Reading an antibody interface on T-cadherin

An aspartate on one strand of T-cadherin gave this site its most distinctive feature, a negative charge beside a stretch of largely nonpolar side chains. The binder was an antibody Fv, made of heavy and light variable domains.

Target sequence: SILATPILIPENQRPPFPRSVGKVIRSEGTEGAKFRLSGKGVDQDPKGIFRINEISGDVSVTRPLDREAIANYELEVEVTDLSGKIIDGPVRLDISVID

Starting design: VH: QVQLVQSGAEVKKPGSSVKVSCKASGGTIRYYEVGWVRQAPGQGLEWVGSVFSFLGRTNYARKFQGRVTITADKSSNIAYMELTSLRFEDTAVYYCARSIYDDDESGSLQLLTIPGVWGQGTTVTVSS VL: QSALTQPPSASGSPGQSVTISCTGTYNDVIVEQLVSWYQQHAGKVPKLMIFEVNKRPSGVPDRFSGSKSGNTASLTVSGLQAEDEADYYCSSINSNTLVNVFGGGTKLTVL

A model of the two together, with the target as the first chain:
């Protein structure tokens, strides 16, 4: 099972980037498995804003955010085995930009 | 510094409804989950549900699904829990609680669904 | 009905240490990293003592500590004092439903 609680990020944060903003937890761990993050802000435009460490579940942001451009990111988290087969998820990860 | 002050005790008949309020002062509920926990006489703590009004999300324990509505009015800094079709076993003290968050040093917040600051409780008695 | 099992009681003498366990049942998957502990004196509101297994909020004495091993979390109260006499509840989140759950509570008596 995957726990992905909402993350709130202030807009216009200063360097450095990438910057850790939260963590996704899998109760079974990730031995022999990998986290995968997807959605608008990751692999759909605008791409590359967020990424996840495939082992630790650490979520990072790669640049300052602008609340007036996009205030909310509705992402999905999955866990795959080493062959890429989905073995857990998807679950929603909500990331909101705050003033 | 945040304080949660709840509405006063209620005595209700079976089949009726109750709406308990929870007003925050010295802090906001805007970016926090507000949860509701009840405690029947001589019993332990029982989760009822929560609202995260910033994202428009609610989460209700299965036992209360269909009978509870939890809302928040961000402008007045008040959360509400309404429980309908009251039964004798709904007699309890109902607490509101504002969640805490895991704060990294960068200023980003990850919401924890963990009661931190609690209101004083509201006794709801269901009797005929 | 609780997904978290606690002993109904625990006791110790002043100055000793007492440990209260909190174990998830086989059919209830808990988020082991998010176990919290609450202290409730008779007639009072609960107070958060430990969150995320072993973190203390500001103002909670360091003689309260938490740990976990597998599906079991523990609250340890060292240097036991008379005012530690209270009910203690563990809490976590069901990882499937994302609903908070509480343990049944442990009545701690200081002898």
């Amino acid at each position: 099972s995957i726990l992905a609680t909402p993350i709130l990020i202030p807009e216009n944060q200063r360097p450095p980037f990438p910057r850790s903003v939260g963590k996704v937890i899998r109760s079974e761990g990730t031995e022999g498995a990998k986290f995968r993050l997807s959605g608008k802000g990751v692999d759909q435009d605008p791409k590359g804003i967020f990424r996840i460490n495939e082992i630790s579940g650490d979520v990072s942001v790669t640049r300052p955010l602008d609340r007036e451009a996009i205030a909310n990111y509705e992402l999905e988290v999955e866990v795959t085995d080493l062959s890429g087969k989905i073995i857990d998820g998807p679950v929603r990860l909500d990331i909101s930009v705050i003033d | 510094q945040v304080q949660l002050v709840q509405s006063g005790a209620e005595v209700k008949k079976p089949g009726s409804s109750v709406k308990v309020s929870c007003k925050a002062s010295g802090g906001t509920i805007r970016y926090y989950e507000v949860g509701w926990v009840r405690q029947a006489p001589g019993q332990g703590l029982e989760w009822v549900g929560s609202v995260f009004s910033f994202l428009g999300r609610t989460n209700y324990a299965r036992k209360f699904q269909g009978r509870v509505t939890i809302t928040a009015d961000k402008s007045s800094n008040i959360a509400y829990m309404e429980l309908t079709s009251l039964r004798f076993e709904d007699t309890a003290v109902y607490y509101c609680a504002r969640s805490i968050y895991d704060d990294d040093e960068s200023g980003s917040l990850q919401l924890l669904t963990i009661p931190g600051v609690w209101g004083q409780g509201t006794t709801v008695t269901v009797s005929s | 009905q609780s997904a978290l099992t606690q002993p109904p009681s625990a006791s110790g003498s002043p100055g000793q240490s007492v440990t209260i366990s909190c174990t998830g049942t086989y059919n209830d998957v808990i988020v082991e990293q998010l176990v919290s502990w609450y202290q409730q004196h008779a007639g009072k509101v609960p107070k958060l003592m430990i969150f995320e297994v072993n973190k203390r909020p500001s103002g909670v004495p360091d003689r309260f500590s938490g740990s976990k091993s597998g599906n079991t979390a523990s609250l340890t109260v060292s240097g036991l004092q008379a005012e530690d006499e209270a009910d203690y509840y563990c809490s976590s989140i069901n990882s499937n439903t994302l609903v908070n759950v509480f343990g049944g509570g442990t009545k701690l008596t200081v002898l």

Binder residues carry the prefix H: or L: for the heavy or light chain, target residues carry none, and numbering is sequential along each chain. All structures and all judgements of whether binding rose, fell or held were computed, not measured.

At the start, that aspartate, Asp94, formed a salt bridge with H:Arg57 in CDR-H2. CDR-H3 lay along the target's N-terminal segment, making backbone hydrogen bonds with Pro6 and Leu8, while the light chain touched Ser1, Leu3 and Ile25. Each trial was built on and compared with the best design so far, called the working design.

The first trial put aspartate in place of H:Ser108 in CDR-H3, and predicted affinity was severely compromised. The serine had hydrogen-bonded to Gln13 and rested against Val21. The variant could not be placed reliably, so its contacts were unknown, but a charge is costly to strip of water and may have suited this partly nonpolar spot poorly.

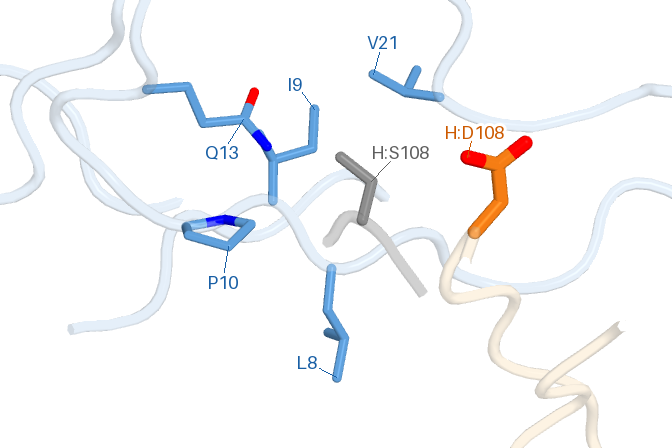
Aspartate in place of H:Ser108, laid onto the earlier pose near Pro10, Gln13 and Val21, with the old side chain gray, the new one orange and target residues blue. The close-ups each come from a single predicted structure, whose polar contacts are dashed; the text counts only contacts that most of the models share.

With tyrosine in place of H:Gln110 and glutamate in place of L:Gln33, the design ended up a much weaker binder in the model. H:Gln110 had hydrogen-bonded to Thr5 and the Lys23 backbone while fitting against Ile7 and Gly22; L:Gln33, in CDR-L1, had leaned on Ile25. No dependable pose emerged. A bulky ring in a close polar fit, or a charge beside isoleucine, could have been responsible.

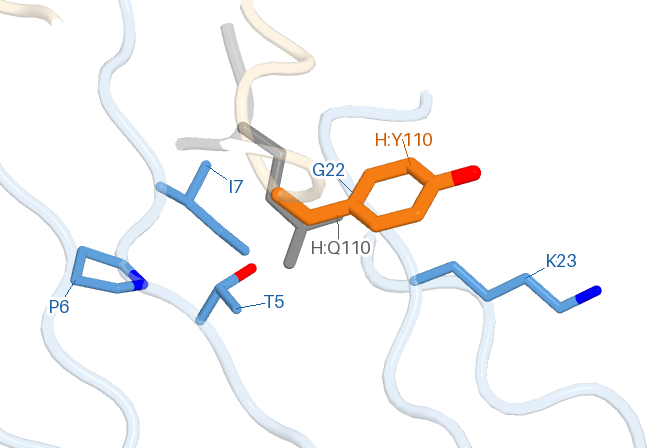
Tyrosine in place of H:Gln110, with Thr5, Ile7, Gly22 and Lys23.

Proline in place of H:Asp104 and methionine in place of H:Ser106, both in CDR-H3, amounted to a predicted setback. The aspartate had only grazed Ser20, but the serine had touched Arg19 and bonded to Gln13 through its backbone. Neither replacement held a lasting contact. Neighbours gained hydrogen bonds while CDR-H2 lost packing, suggesting that a reshaped loop had shifted the whole fit.

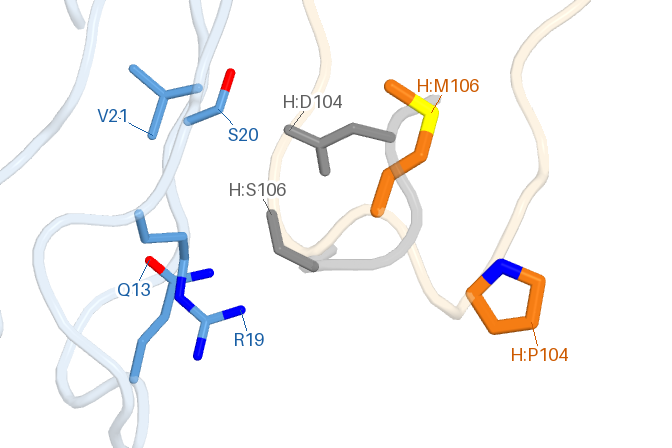
Proline in place of H:Asp104 and methionine in place of H:Ser106, with Gln13, Arg19 and Ser20.

Incorporating tyrosine in place of H:Ser108 and isoleucine in place of H:Leu109 was expected to reduce affinity. The tyrosine spread over Ser20, Val21 and Gly22 without the serine's bond to Gln13. The isoleucine kept the backbone bond to Leu8 but no longer packed against it. The Asp94 salt bridge also disappeared, so added bulk or altered branching may have displaced the binder.

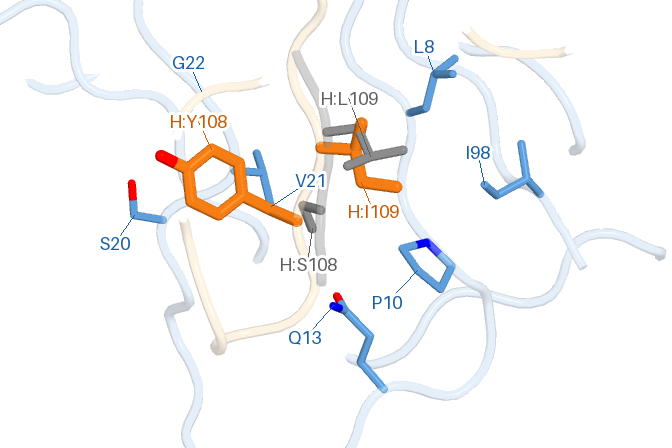
Tyrosine in place of H:Ser108 and isoleucine in place of H:Leu109, with Leu8, Gln13, Ser20, Val21 and Gly22.

With glutamine in place of H:Gly107 and methionine in place of H:Gln110, modelled binding was reduced. Position H:107 merely brushed Pro10 and Gln13, before and after. Methionine resembles glutamine in length but lacks its amide, and the hydrogen bonds to Thr5 and Lys23 vanished, as did the Asp94 salt bridge. The missing amide was a plausible cause, though losing the flexible glycine could also have mattered.

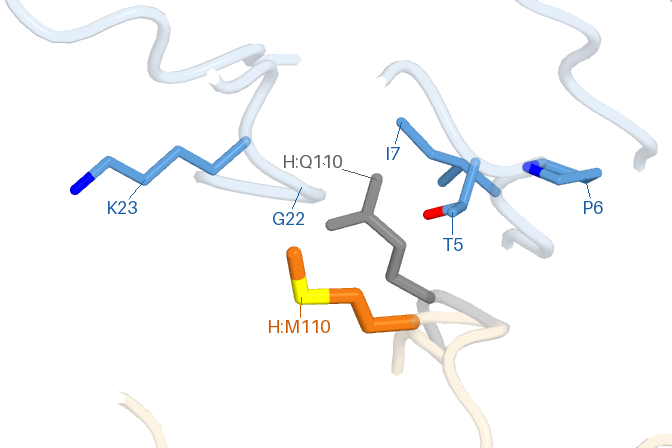
Methionine in place of H:Gln110, with Thr5, Ile7, Gly22 and Lys23.

The binder with proline in place of H:Thr113 was predicted to be a stronger hit, and it became the working design. The threonine had made no lasting contact, whereas the proline settled against Thr5, although L:Val31 let go of Leu3. Proline restricts the backbone, so it may have both added a nonpolar contact and steadied this part of CDR-H3.

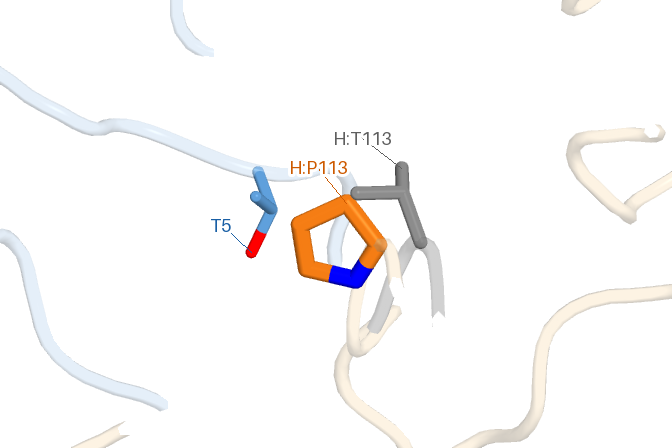
Proline in place of H:Thr113, with Thr5.

For phenylalanine in place of H:Tyr31, in CDR-H1, and leucine in place of H:Arg57, predicted affinity was compromised. The tyrosine had by then only skimmed Leu8, while the arginine had paired with Asp94. Neither new residue stayed in touch with the target. Leaving Asp94 without its positive partner seemed the likelier cause, but the substitutions were not separated.

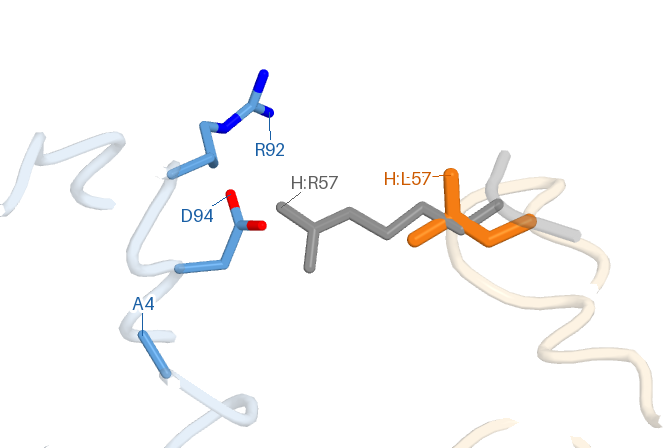
Leucine in place of H:Arg57, with Arg92 and Asp94.

Swapping in valine in place of L:Gln33 left the design binding much like the working design in the model, and it was not kept. Both side chains lay against Ile25, which suggested that this contact did not need an amide.

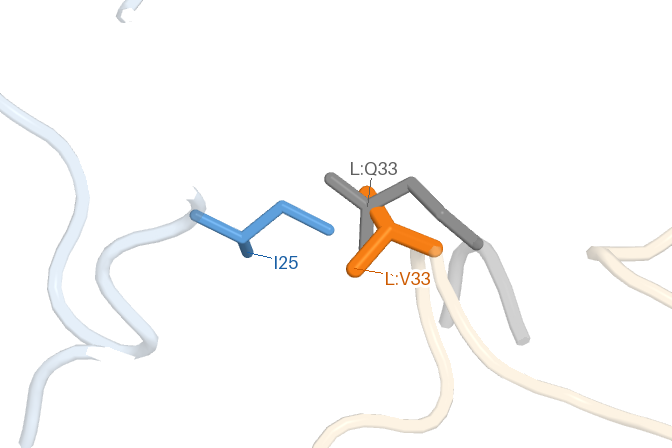
Valine in place of L:Gln33, with Ile25.

Glutamate in place of H:Asp102, together with valine in place of L:Gln33, was a neutral change by computation and was set aside. Neither acidic side chain engaged the target from this CDR-H3 position, and the valine again met Ile25. H:Gln110 lost its packing against Thr5 at no evident cost.

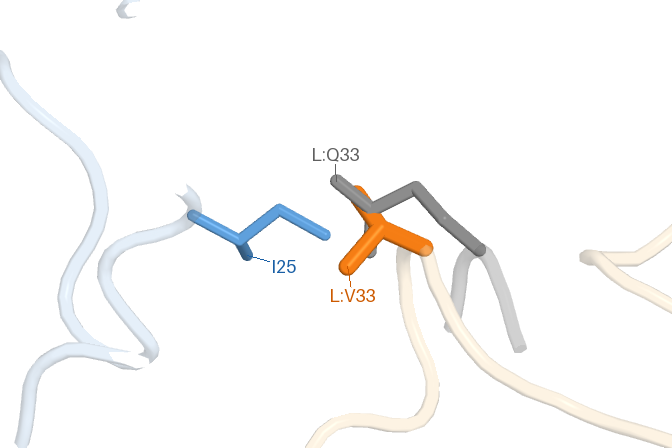
Valine in place of L:Gln33, shown beside Ile25.

Introducing glycine in place of H:Tyr31 and glutamate in place of L:Leu98 was predicted to reduce affinity sharply. The tyrosine had lightly touched Leu8, and the leucine, in CDR-L3, had rested on Ser1. The variant had no trustworthy pose. Removing a ring could have loosened CDR-H1, or the new charge could have sat badly near Ile2 and Leu3.

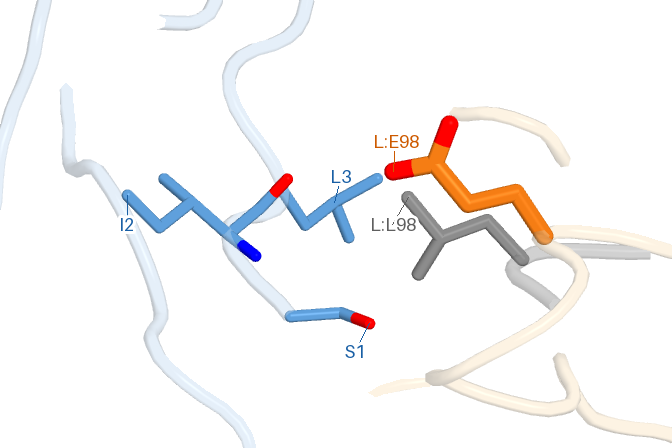
Glutamate in place of L:Leu98, laid onto the earlier pose near Ser1, Ile2 and Leu3.

With proline in place of H:Ser108 and glutamine in place of H:Leu111, predicted binding was maintained, and the working design stood. Proline, compact and uncharged like serine, still lay against Val21. Glutamine preserved the packing on Pro6 and the backbone bonds to Thr5 and Pro6; such bonds can survive a change of side chain. H:Phe52 and H:Phe54 gained contact with Leu8 as H:Tyr101 lost it.

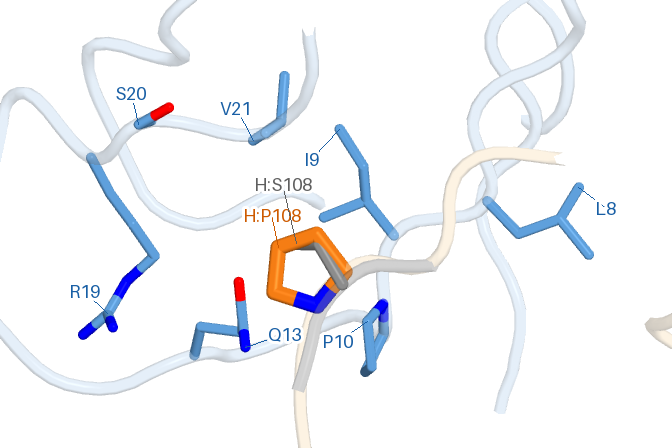
Proline in place of H:Ser108, with Pro10, Gln13 and Val21.

The binder with serine in place of L:Asn100 was a comparable hit in the model and was not adopted. Neither residue engaged the target from this CDR-L3 position, and a new contact between L:Leu98 and Leu3 brought no clear benefit.

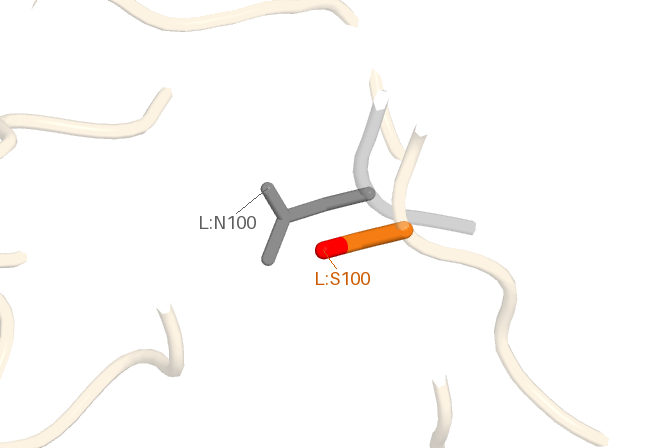
Serine in place of L:Asn100, with no target residue close enough to draw.

For glutamate in place of H:Asp103 and valine in place of L:Gln33, predicted affinity was improved, and both entered the working design. The valine lay against Ile25 as before. Since it had been neutral alone, the gain pointed to the glutamate or the combination. Neither acid at H:103 held a target contact, so any effect was probably indirect, perhaps through the additional hydrogen bond that appeared between H:Ser106 and Gln13.

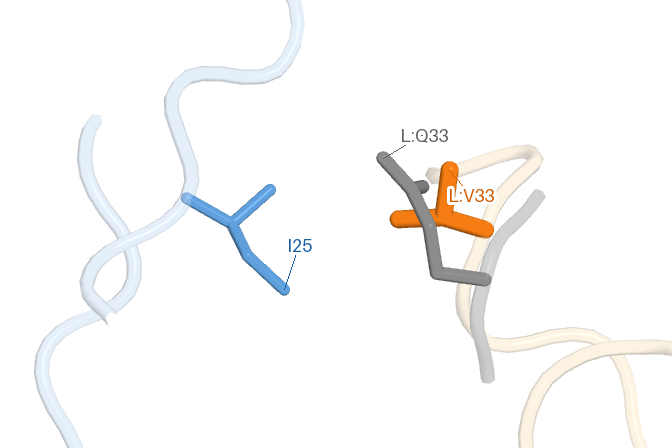
Valine in place of L:Gln33, drawn with Ile25.

With isoleucine in place of H:Gly107, the design ended up a far weaker binder by prediction. Glycine had scarcely reached Leu8 and Pro10. Isoleucine pressed against Gln13 and Arg19, and both H:Ser106 and H:Ser108 lost their hydrogen bonds to Gln13. Together with the earlier glutamine variant, this suggested that the loop needed glycine's smallness or flexibility here.

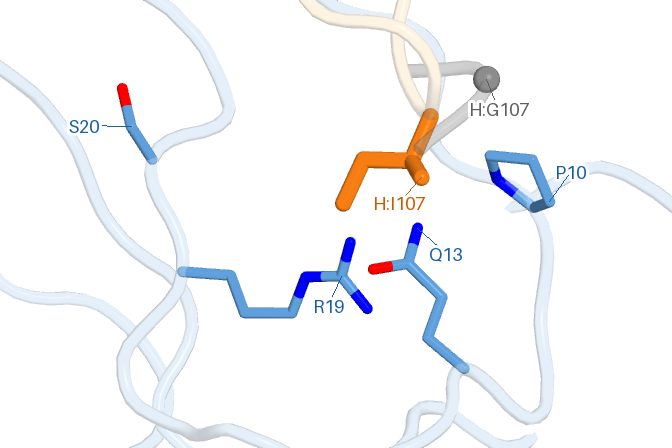
Isoleucine in place of H:Gly107, with Pro10, Gln13 and Arg19.

Arginine in place of H:Leu55 and alanine in place of H:Pro115 made for a predicted improvement, and both were kept. The leucine, in CDR-H2, had only glanced off Pro6, Arg92 and Asp94. Arginine formed salt bridges with Glu74 and Asp94, apparently outweighing the like charge of nearby Arg92 and the loss of the extra H:Ser106 bond. Position H:115 had no steady contact either way, so the arginine offered the readier explanation, though it was never tested alone.

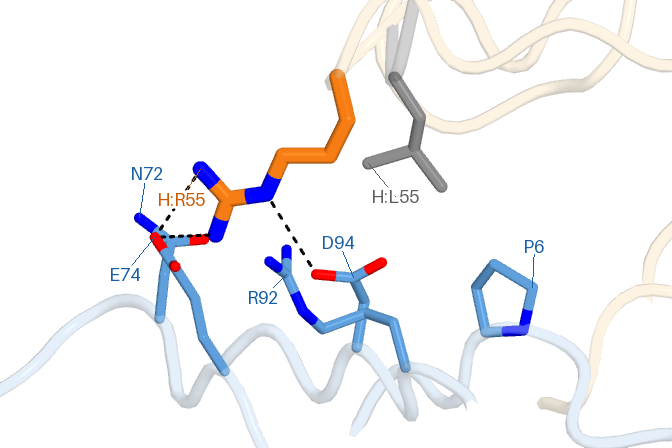
Arginine in place of H:Leu55, with Glu74, Arg92 and Asp94.

That design was the best overall, predicted to bind far better than the start and with a confidently modelled interface. It carried H:Arg55, H:Glu103, H:Pro113, H:Ala115 and L:Val33.

Final design: VH: QVQLVQSGAEVKKPGSSVKVSCKASGGTIRYYEVGWVRQAPGQGLEWVGSVFSFRGRTNYARKFQGRVTITADKSSNIAYMELTSLRFEDTAVYYCARSIYDEDESGSLQLLPIAGVWGQGTTVTVSS VL: QSALTQPPSASGSPGQSVTISCTGTYNDVIVEVLVSWYQQHAGKVPKLMIFEVNKRPSGVPDRFSGSKSGNTASLTVSGLQAEDEADYYCSSINSNTLVNVFGGGTKLTVL

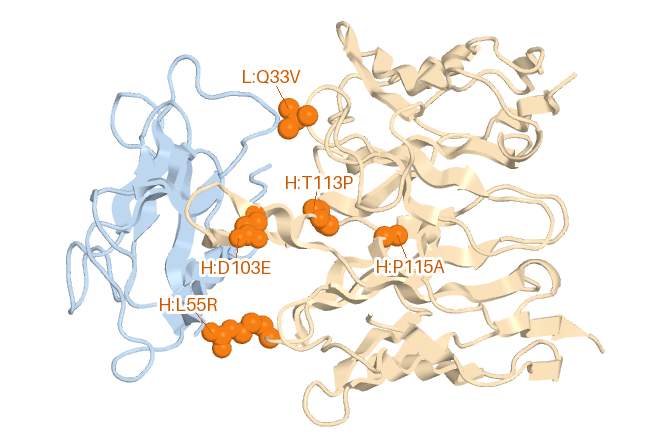
The whole final complex, with the target pale blue, the binder pale orange and the side chains that differ from the start as orange spheres.

Against this target, the predictions favor arginines at H:55 and H:57 facing the acidic patch of Glu74 and Asp94. They favor a CDR-H3 that pairs its backbone with Pro6 and Leu8 through H:111 and H:109, with glutamine at H:110 bonding to Thr5 and Lys23 and proline at H:113 against Thr5. Near Gln13 and Val21, they favor serine at H:106, glycine at H:107 and a compact, uncharged residue at H:108. Aromatic rings at H:31 and H:101 covered Leu8, and leucine at L:98 covered Leu3, though their separate worth was not established. The clearest things to avoid were bulk at H:107 and negative charge at H:108. On the less certain evidence of paired substitutions, the predictions also argue against removing the H:110 amide or the H:57 charge.